A glutamate on one helix of the ParE toxin, from a type II toxin-antitoxin system (parDE) of Opitutae, lay at the heart of this site, among polar side chains from a 68-residue minibinder. Beside it were a hydrophobic patch between the target's helices and an exposed strand edge.

Target sequence: MRIILRREAEIELIAAAQYYESIRPGLGAAFLNEAENAFGALVQFPAQWRVIQANVRRGLLRRFPYAFYYWEKIPREELEILSISHSKRHPLYWISRHES

Starting binder: EEEEELSPSEELAFFRLAAAAAEAGEPRSARDRRREVRRKLARGEPVRSPSGFLYTLRGDRLVLRAAR

The two are predicted to dock like this:
């Protein structure tokens, strides 16, 4: 199973990593490690997080106050990460990314 | 030599390669690592993160797989 990052999610992920790295050397790398661990868990158990809107699920990073939003774009083949943001941001701020 | 901004996909892969290099104590310059990331992504060659994820570029999309 593959994980695809939506362009907007790539931008959000690197921005968060750069922010944490500016606080302390190595903290941005730790943030990305936690994100990758969460994504790896999705490969094993893609339905572990609740659906919050349509077919999109919201997960939380364990050690950072960030939420990620994803869906099974191709069942058992591809997960797409639509967004990743601070967990206090409005949970539907990403909704226009999923509307086609 | 071009000092163009990295795309978000390249920035992520570079960040992951740089973290792996730092963990290993590798002395290569940031410029050499940037060149490596661009070359690997352009060729479809994976960039490996410290946690074992493989980053590849498929078209203009970044694709991640857990290595083994």
């Amino acid at each position: 199973m593959r994980i695809i990052l939506r362009r907007e999610a790539e931008i959000e992920l690197i921005a968060a990593a750069q922010y944490y790295e500016s606080i302390r050397p190595g903290l941005g790398a730790a943030f990305l490690n936690e994100a990758e661990n969460a994504f790896g868990a999705l490969v094993q158990f893609p339905a572990q997080w609740r659906v919050i809107q349509a077919n999109v699920r919201r997960g939380l990073l364990r050690r950072f106050p960030y939420a990620f939003y994803y869906w099974e774009k191709i069942p058992r083949e591809e997960l797409e990460i639509l967004s990743i943001s601070h967990s206090k941001r409005h949970p539907l701020y990403w909704i226009s990314r999923h509307e086609s | 030599e071009e000092e163009e901004e990295l795309s978000p996909s390249e920035e992520l892969a570079f960040f992951r390669l740089a973290a792996a290099a730092a963990e290993a104590g590798e002395p290569r310059s940031a410029r050499d690592r940037r060149r490596e990331v661009r070359r690997k992504l352009a060729r479809g060659e994976p960039v490996r993160s410290p946690s074992g994820f493989l980053y590849t570029l498929r078209g203009d999309r970044l694709v991640l797989r857990a290595a083994r």

All structures and outcomes here were predicted by computation, and none was checked in the laboratory.

At the start, that glutamate, target E36, formed a salt bridge with binder R16 and hydrogen bonds with binder S49, S51 and Y55. The binder's first helix laid L12 and F15 on the hydrophobic patch, and its third strand paired with target I3 and L5. Each mutant was built on the incumbent, the best design up to that point, and compared with it. Changes always refer to binder residues.

Computed against the incumbent, S9H with S49Y was strongly negative for binding. S9, in the first helix, had hydrogen-bonded to target E10, and S49, in the first strand, to target E36. With rings replacing both small serines, the mutant had no reliable pose, and the pair could not show which change mattered.

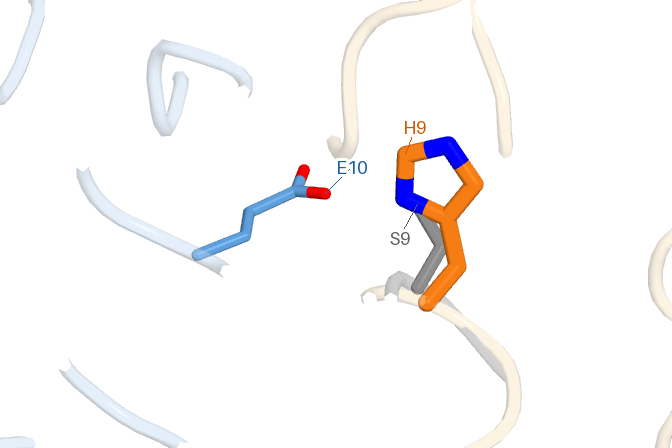
S9H beside target E10, with the old side chain gray, the new one orange and target residues blue. Only one of the repeated predictions is pictured each time, with dashes for its possible hydrogen bonds; the discussion ignores those that don't recur across predictions.

If S49Y alone was introduced, binding was predicted to weaken sharply. The binder again found no dependable placement, so this change sufficed without S9H. Tyrosine keeps a hydroxyl but holds it much farther from the backbone, and probably could not fit where serine had met target E36.

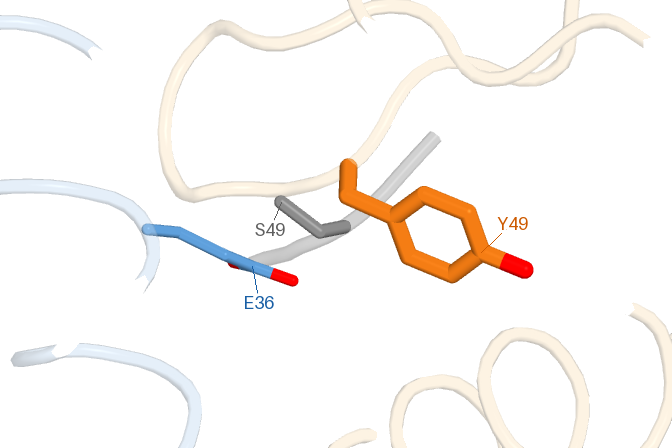
S49Y beside target E36.

As far as predicted binding went, Y55V was highly detrimental. On the second strand, tyrosine had both rested against target E36 and hydrogen-bonded to it, whereas valine made no lasting contact. Binder F15 also lost target I14 and G28, and binder R16 lost target N33, so the cost may have come from a wider shift in the interface.

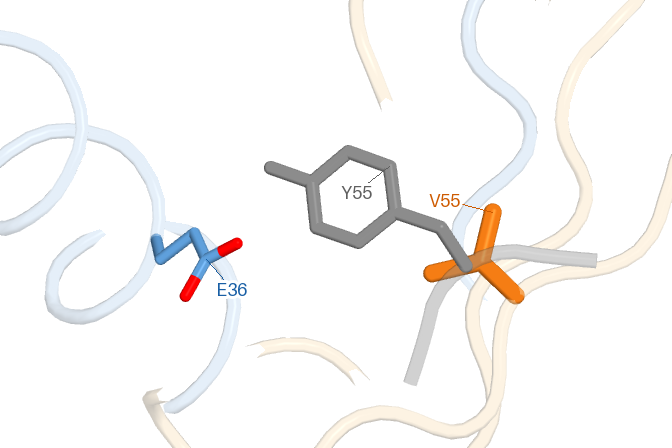
Y55V beside target E36.

The E11Y and Y55N mutant, set against the incumbent, was a far weaker binder in the prediction. E11, in the first helix, had lain against target I14 and hydrogen-bonded to Q18, while Y55 had engaged target E36. No trustworthy pose remained from which to separate the two effects.

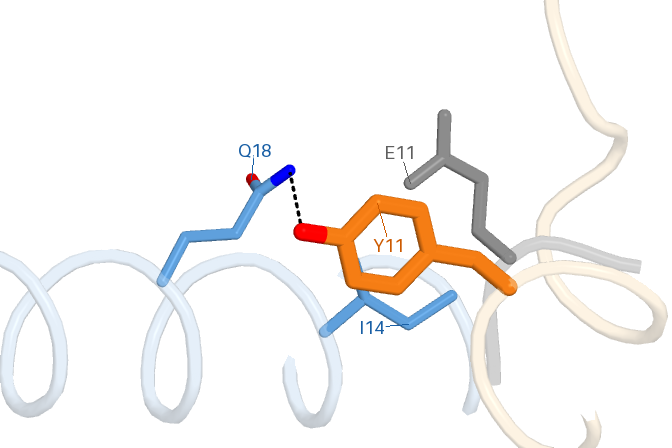
E11Y beside target I14 and Q18.

Taken on its own, F53W appeared to favor binding in the model. Tryptophan on the second strand kept phenylalanine's contacts with target E36, F39 and G40 and also reached I3. Binder L62 gained packing against target L5 and E10, and binder L64 against target F39. The larger ring probably filled the space between the target's helix and strand more completely. This mutant became the incumbent.

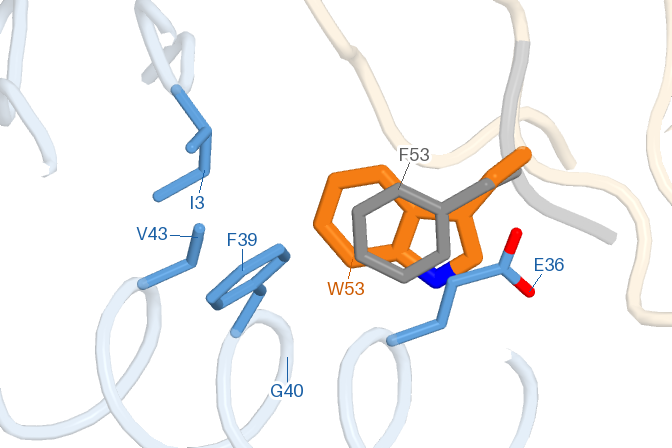
F53W among target I3, E36, F39, G40 and V43.

Computed against that incumbent, S51Q was positive for binding. The loop serine had hydrogen-bonded only to target E36. Glutamine kept that bond, lay against target N33, and bonded to the N33 backbone and to N37. Its longer reach and amide seemed to suit this polar stretch of helix, even though binder E11 lost its bond to target Q18. The change was carried forward.

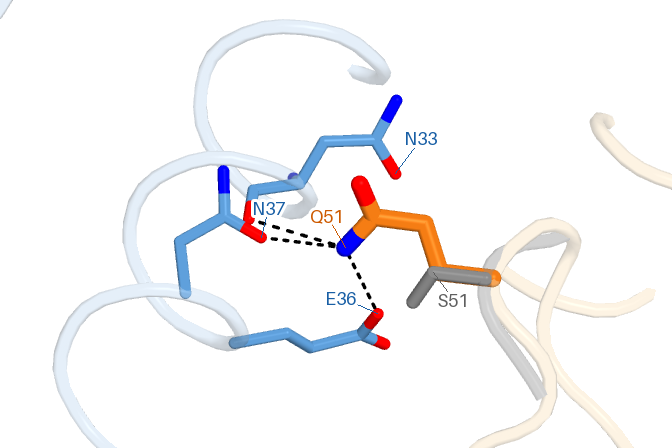
S51Q beside target N33, E36 and N37.

If F15S and D60L were introduced together, binding was expected to fall steeply. F15 had spanned target I14, A17, Q18, E21, G28, A29 and L32, and the backbone of loop residue D60 had bonded to target R7. The mutant could not be placed with confidence. Removal of the well-packed ring was a plausible cause, but neither change was isolated.

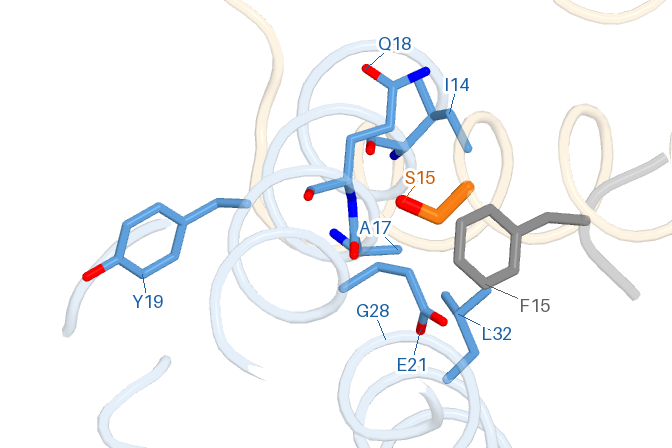
F15S, laid onto the earlier design's pose, near target I14, A17, Q18, E21, G28 and L32.

For predicted binding, L12I with A67P was beneficial. In the first helix, leucine had touched target L13 and L32, while isoleucine, which branches closer to the backbone, touched E10, L13 and I14. Position 67, in the tail, stayed clear of the target. Binder D60 gained a salt bridge with target R7, although binder L62 and L64 each lost some packing. The helix may have seated better, but credit belonged to the pair, and both were kept.

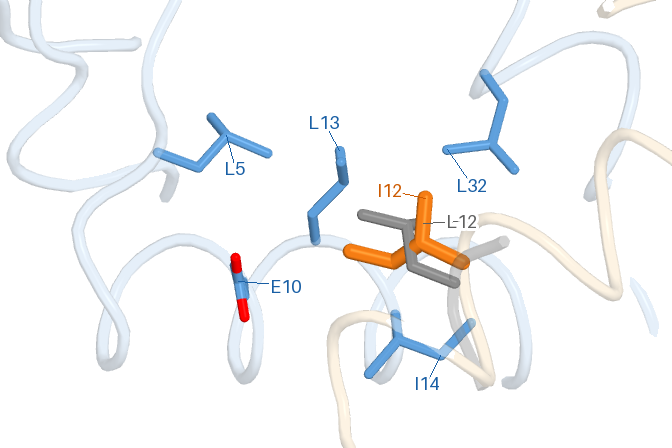
L12I among target L5, E10, L13, I14 and L32.

The R68Q mutant was modelled as about equivalent to the incumbent in binding. Neither side chain at this terminal position made steady contact with the target, which probably explained why the charge mattered little. R68 stayed.

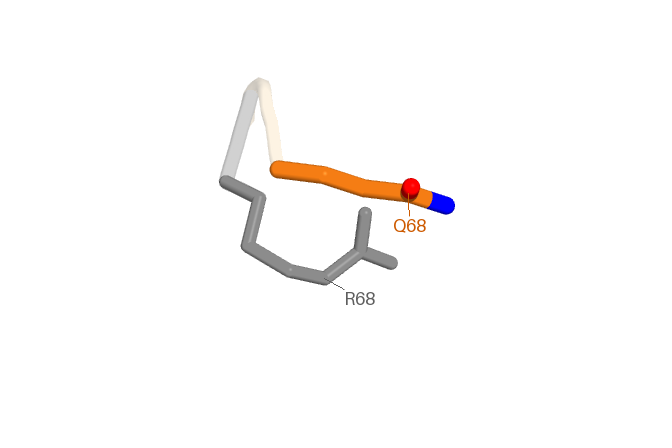
R68Q, with no target residue close enough to be drawn.

Taken together, A19K and L64I appeared to disfavor binding heavily in the model. Position 19, in the first helix, only grazed target A29 as either residue. On the third strand, I64 kept the backbone bond to target I3 but packed against L5 instead of F39. Binder W53 lost target I3, and S9 lost its backbone bond to target E10. Branching at 64 may have disturbed the packing, though the lysine could not be excluded.

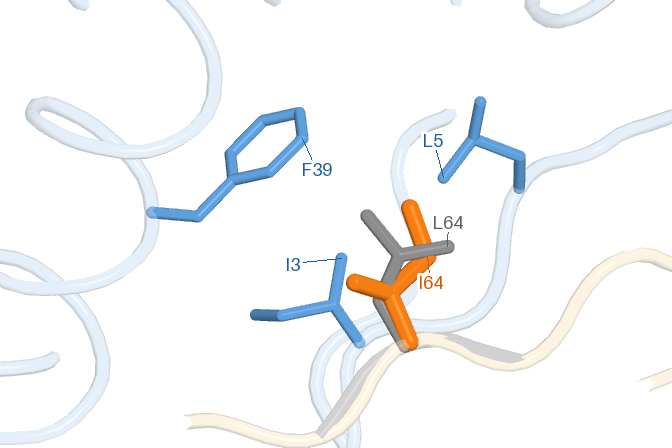
L64I beside target I3, L5 and F39.

Computed against the incumbent, Q51H with L62Y was strongly negative for binding. Q51 had bonded to target N33, E36 and N37, and the backbone of L62, on the third strand, to target L5 and E10. No convincing pose emerged. Either rigid ring might have crowded its surroundings.

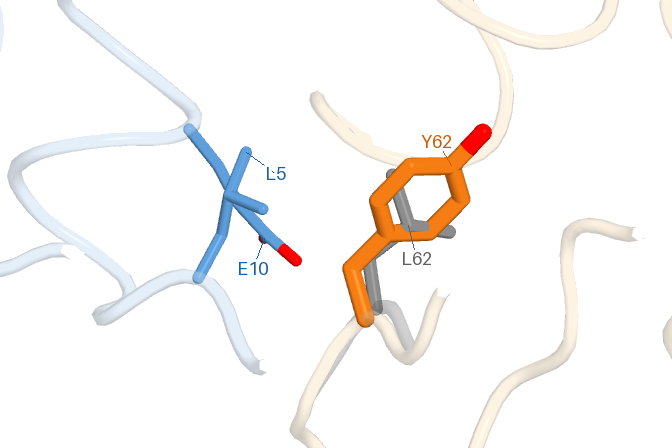
L62Y beside target L5 and E10.

If F15Y was introduced, binding was predicted to stay about the same. Tyrosine still covered target I14, Q18, E21 and L32, but no longer A17, G28 or A29. The retained ring apparently supplied enough packing, and its hydroxyl found no hydrogen bond on the target. F15 remained.

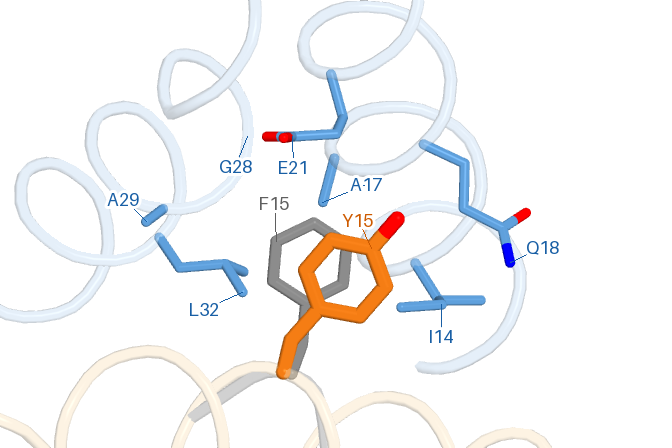
F15Y among target I14, A17, Q18, E21, G28, A29 and L32.

In terms of predicted binding, R16E was severely detrimental. Glutamate still touched target L32 but lost arginine's hydrogen bond to N33 and salt bridge with E36. Along the same binder helix, S9, E11 and I12 also lost contacts. Placing a negative charge near target E36 probably turned attraction into repulsion.

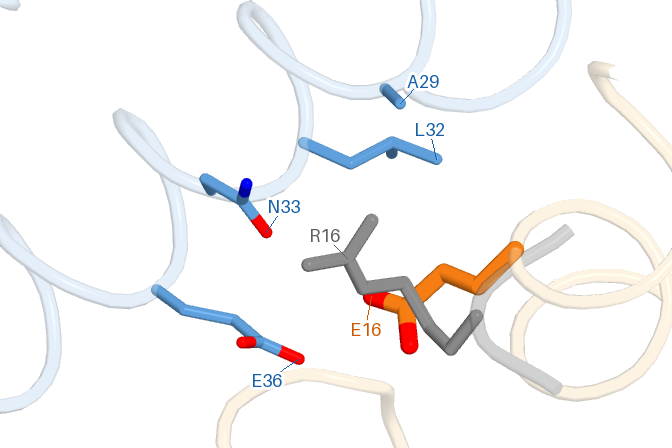
R16E beside target A29, L32, N33 and E36.

The I12F and Y55D mutant, set against the incumbent, was computed to be a much weaker binder. F12 kept target L13 and I14 and reached L5 and L32, but left E10. D55 had no lasting contact, giving up tyrosine's hold on target E36. Binder P8, S9 and F15 lost contacts too. The bulky ring may have displaced the helix, or the aspartate may have been repelled by target E36.

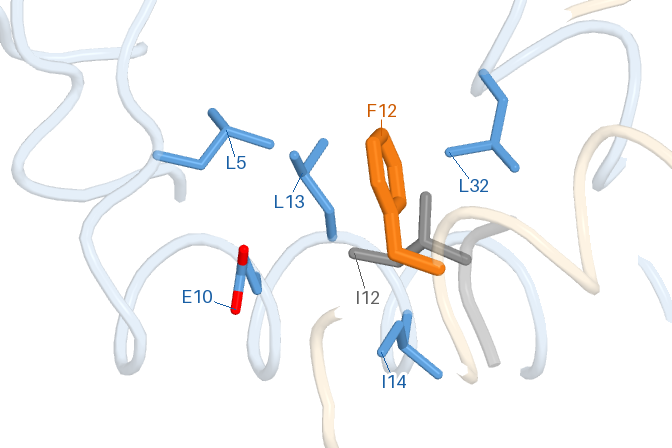
I12F among target L5, E10, L13, I14 and L32.

Taken as a pair, E1N and R33L appeared to favor binding in the model. Neither the N-terminal residue nor position 33, in the binder's second helix, had steady target contact before or after. Binder L62 regained packing against target E10, but the contacts did not otherwise explain the gain. Both changes entered the incumbent.

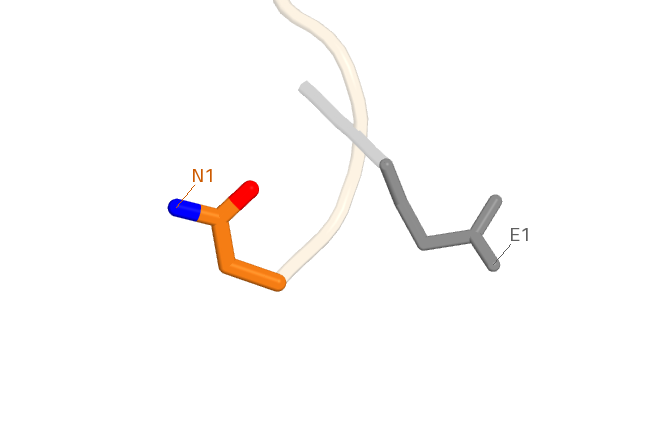
E1N, with the old binder laid onto the new pose and no target residue close enough to be drawn.

Computed against the incumbent, Y55L was flat for binding. Leucine gave up both the hydrogen bond and the packing with target E36, and binder S9, R16 and L62 each lost a contact. The tyrosine's bond was thus apparently dispensable in this background. The contacts did not explain why leucine was tolerated when valine, in an earlier background, was not. Y55 was retained.

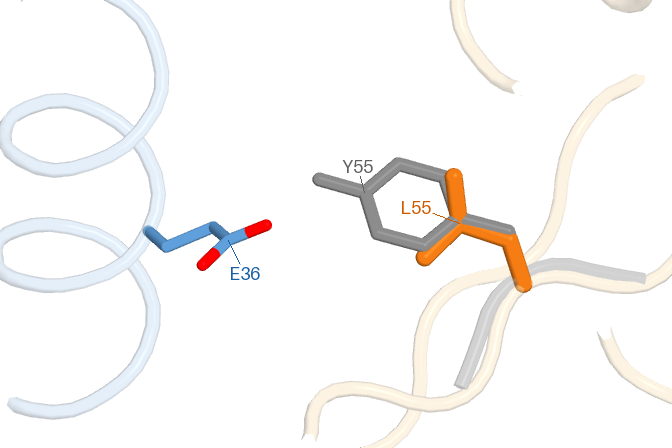
Y55L beside target E36.

If Y55K was introduced, binding was predicted to weaken greatly. Lysine replaced tyrosine's contacts with a salt bridge to target E36, but binder S49 lost its bond to that glutamate, S9 its backbone bond to target E10, and I12 its packing on target L13. Together with the other substitutions, this suggested that position 55 preferred a sizeable, uncharged side chain to an extra ion pair.

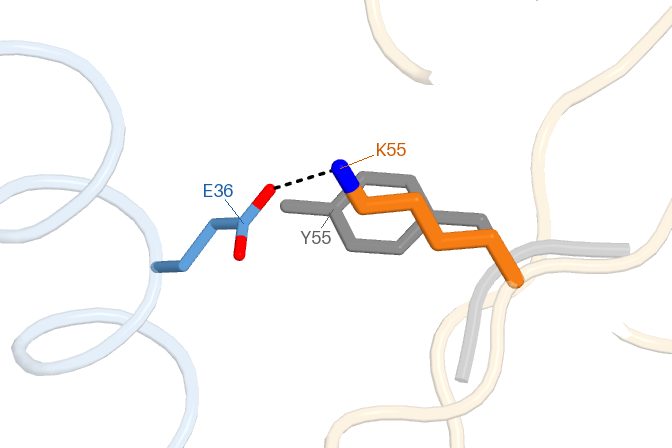
Y55K beside target E36.

The best design overall carried E1N, L12I, R33L, S51Q, F53W and A67P. It was predicted to bind far better than the starting design, with a confidently modelled interface.

Final binder: NEEEELSPSEEIAFFRLAAAAAEAGEPRSARDLRREVRRKLARGEPVRSPQGWLYTLRGDRLVLRAPR

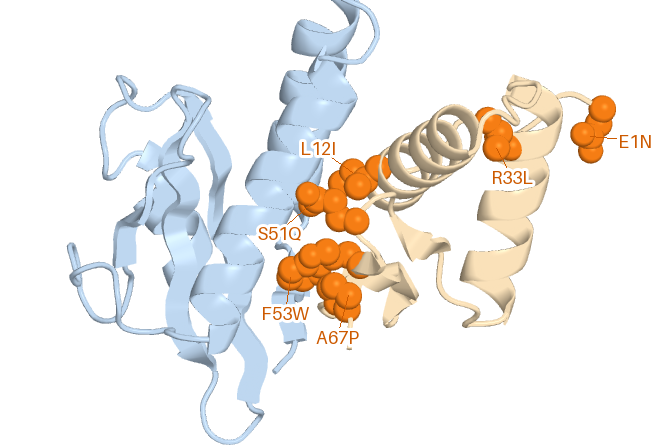
The whole final complex, with the target pale blue, the binder pale orange and side chains that differ from the start as orange spheres.

Around target E36, the predictions favored a positively charged arginine at binder position 16, a small serine at 49, and a glutamine at 51 that also reached target N33 and N37. Position 55 suited tyrosine or leucine. On the hydrophobic surfaces, they favored tryptophan at 53 against target I3, F39 and G40, and an aromatic ring at 15 over target I14 and L32. Isoleucine at 12 was supported only together with A67P. The best design also kept L62 and L64 paired with the target's strand, flanked by salt bridges from binder R58, D60 and R61 to target E78, R7 and E80, respectively, although none of these positions was tested alone. The clearest things to avoid, by these predictions, were a negative charge at 16, a bulky ring at 49, and valine or lysine at 55.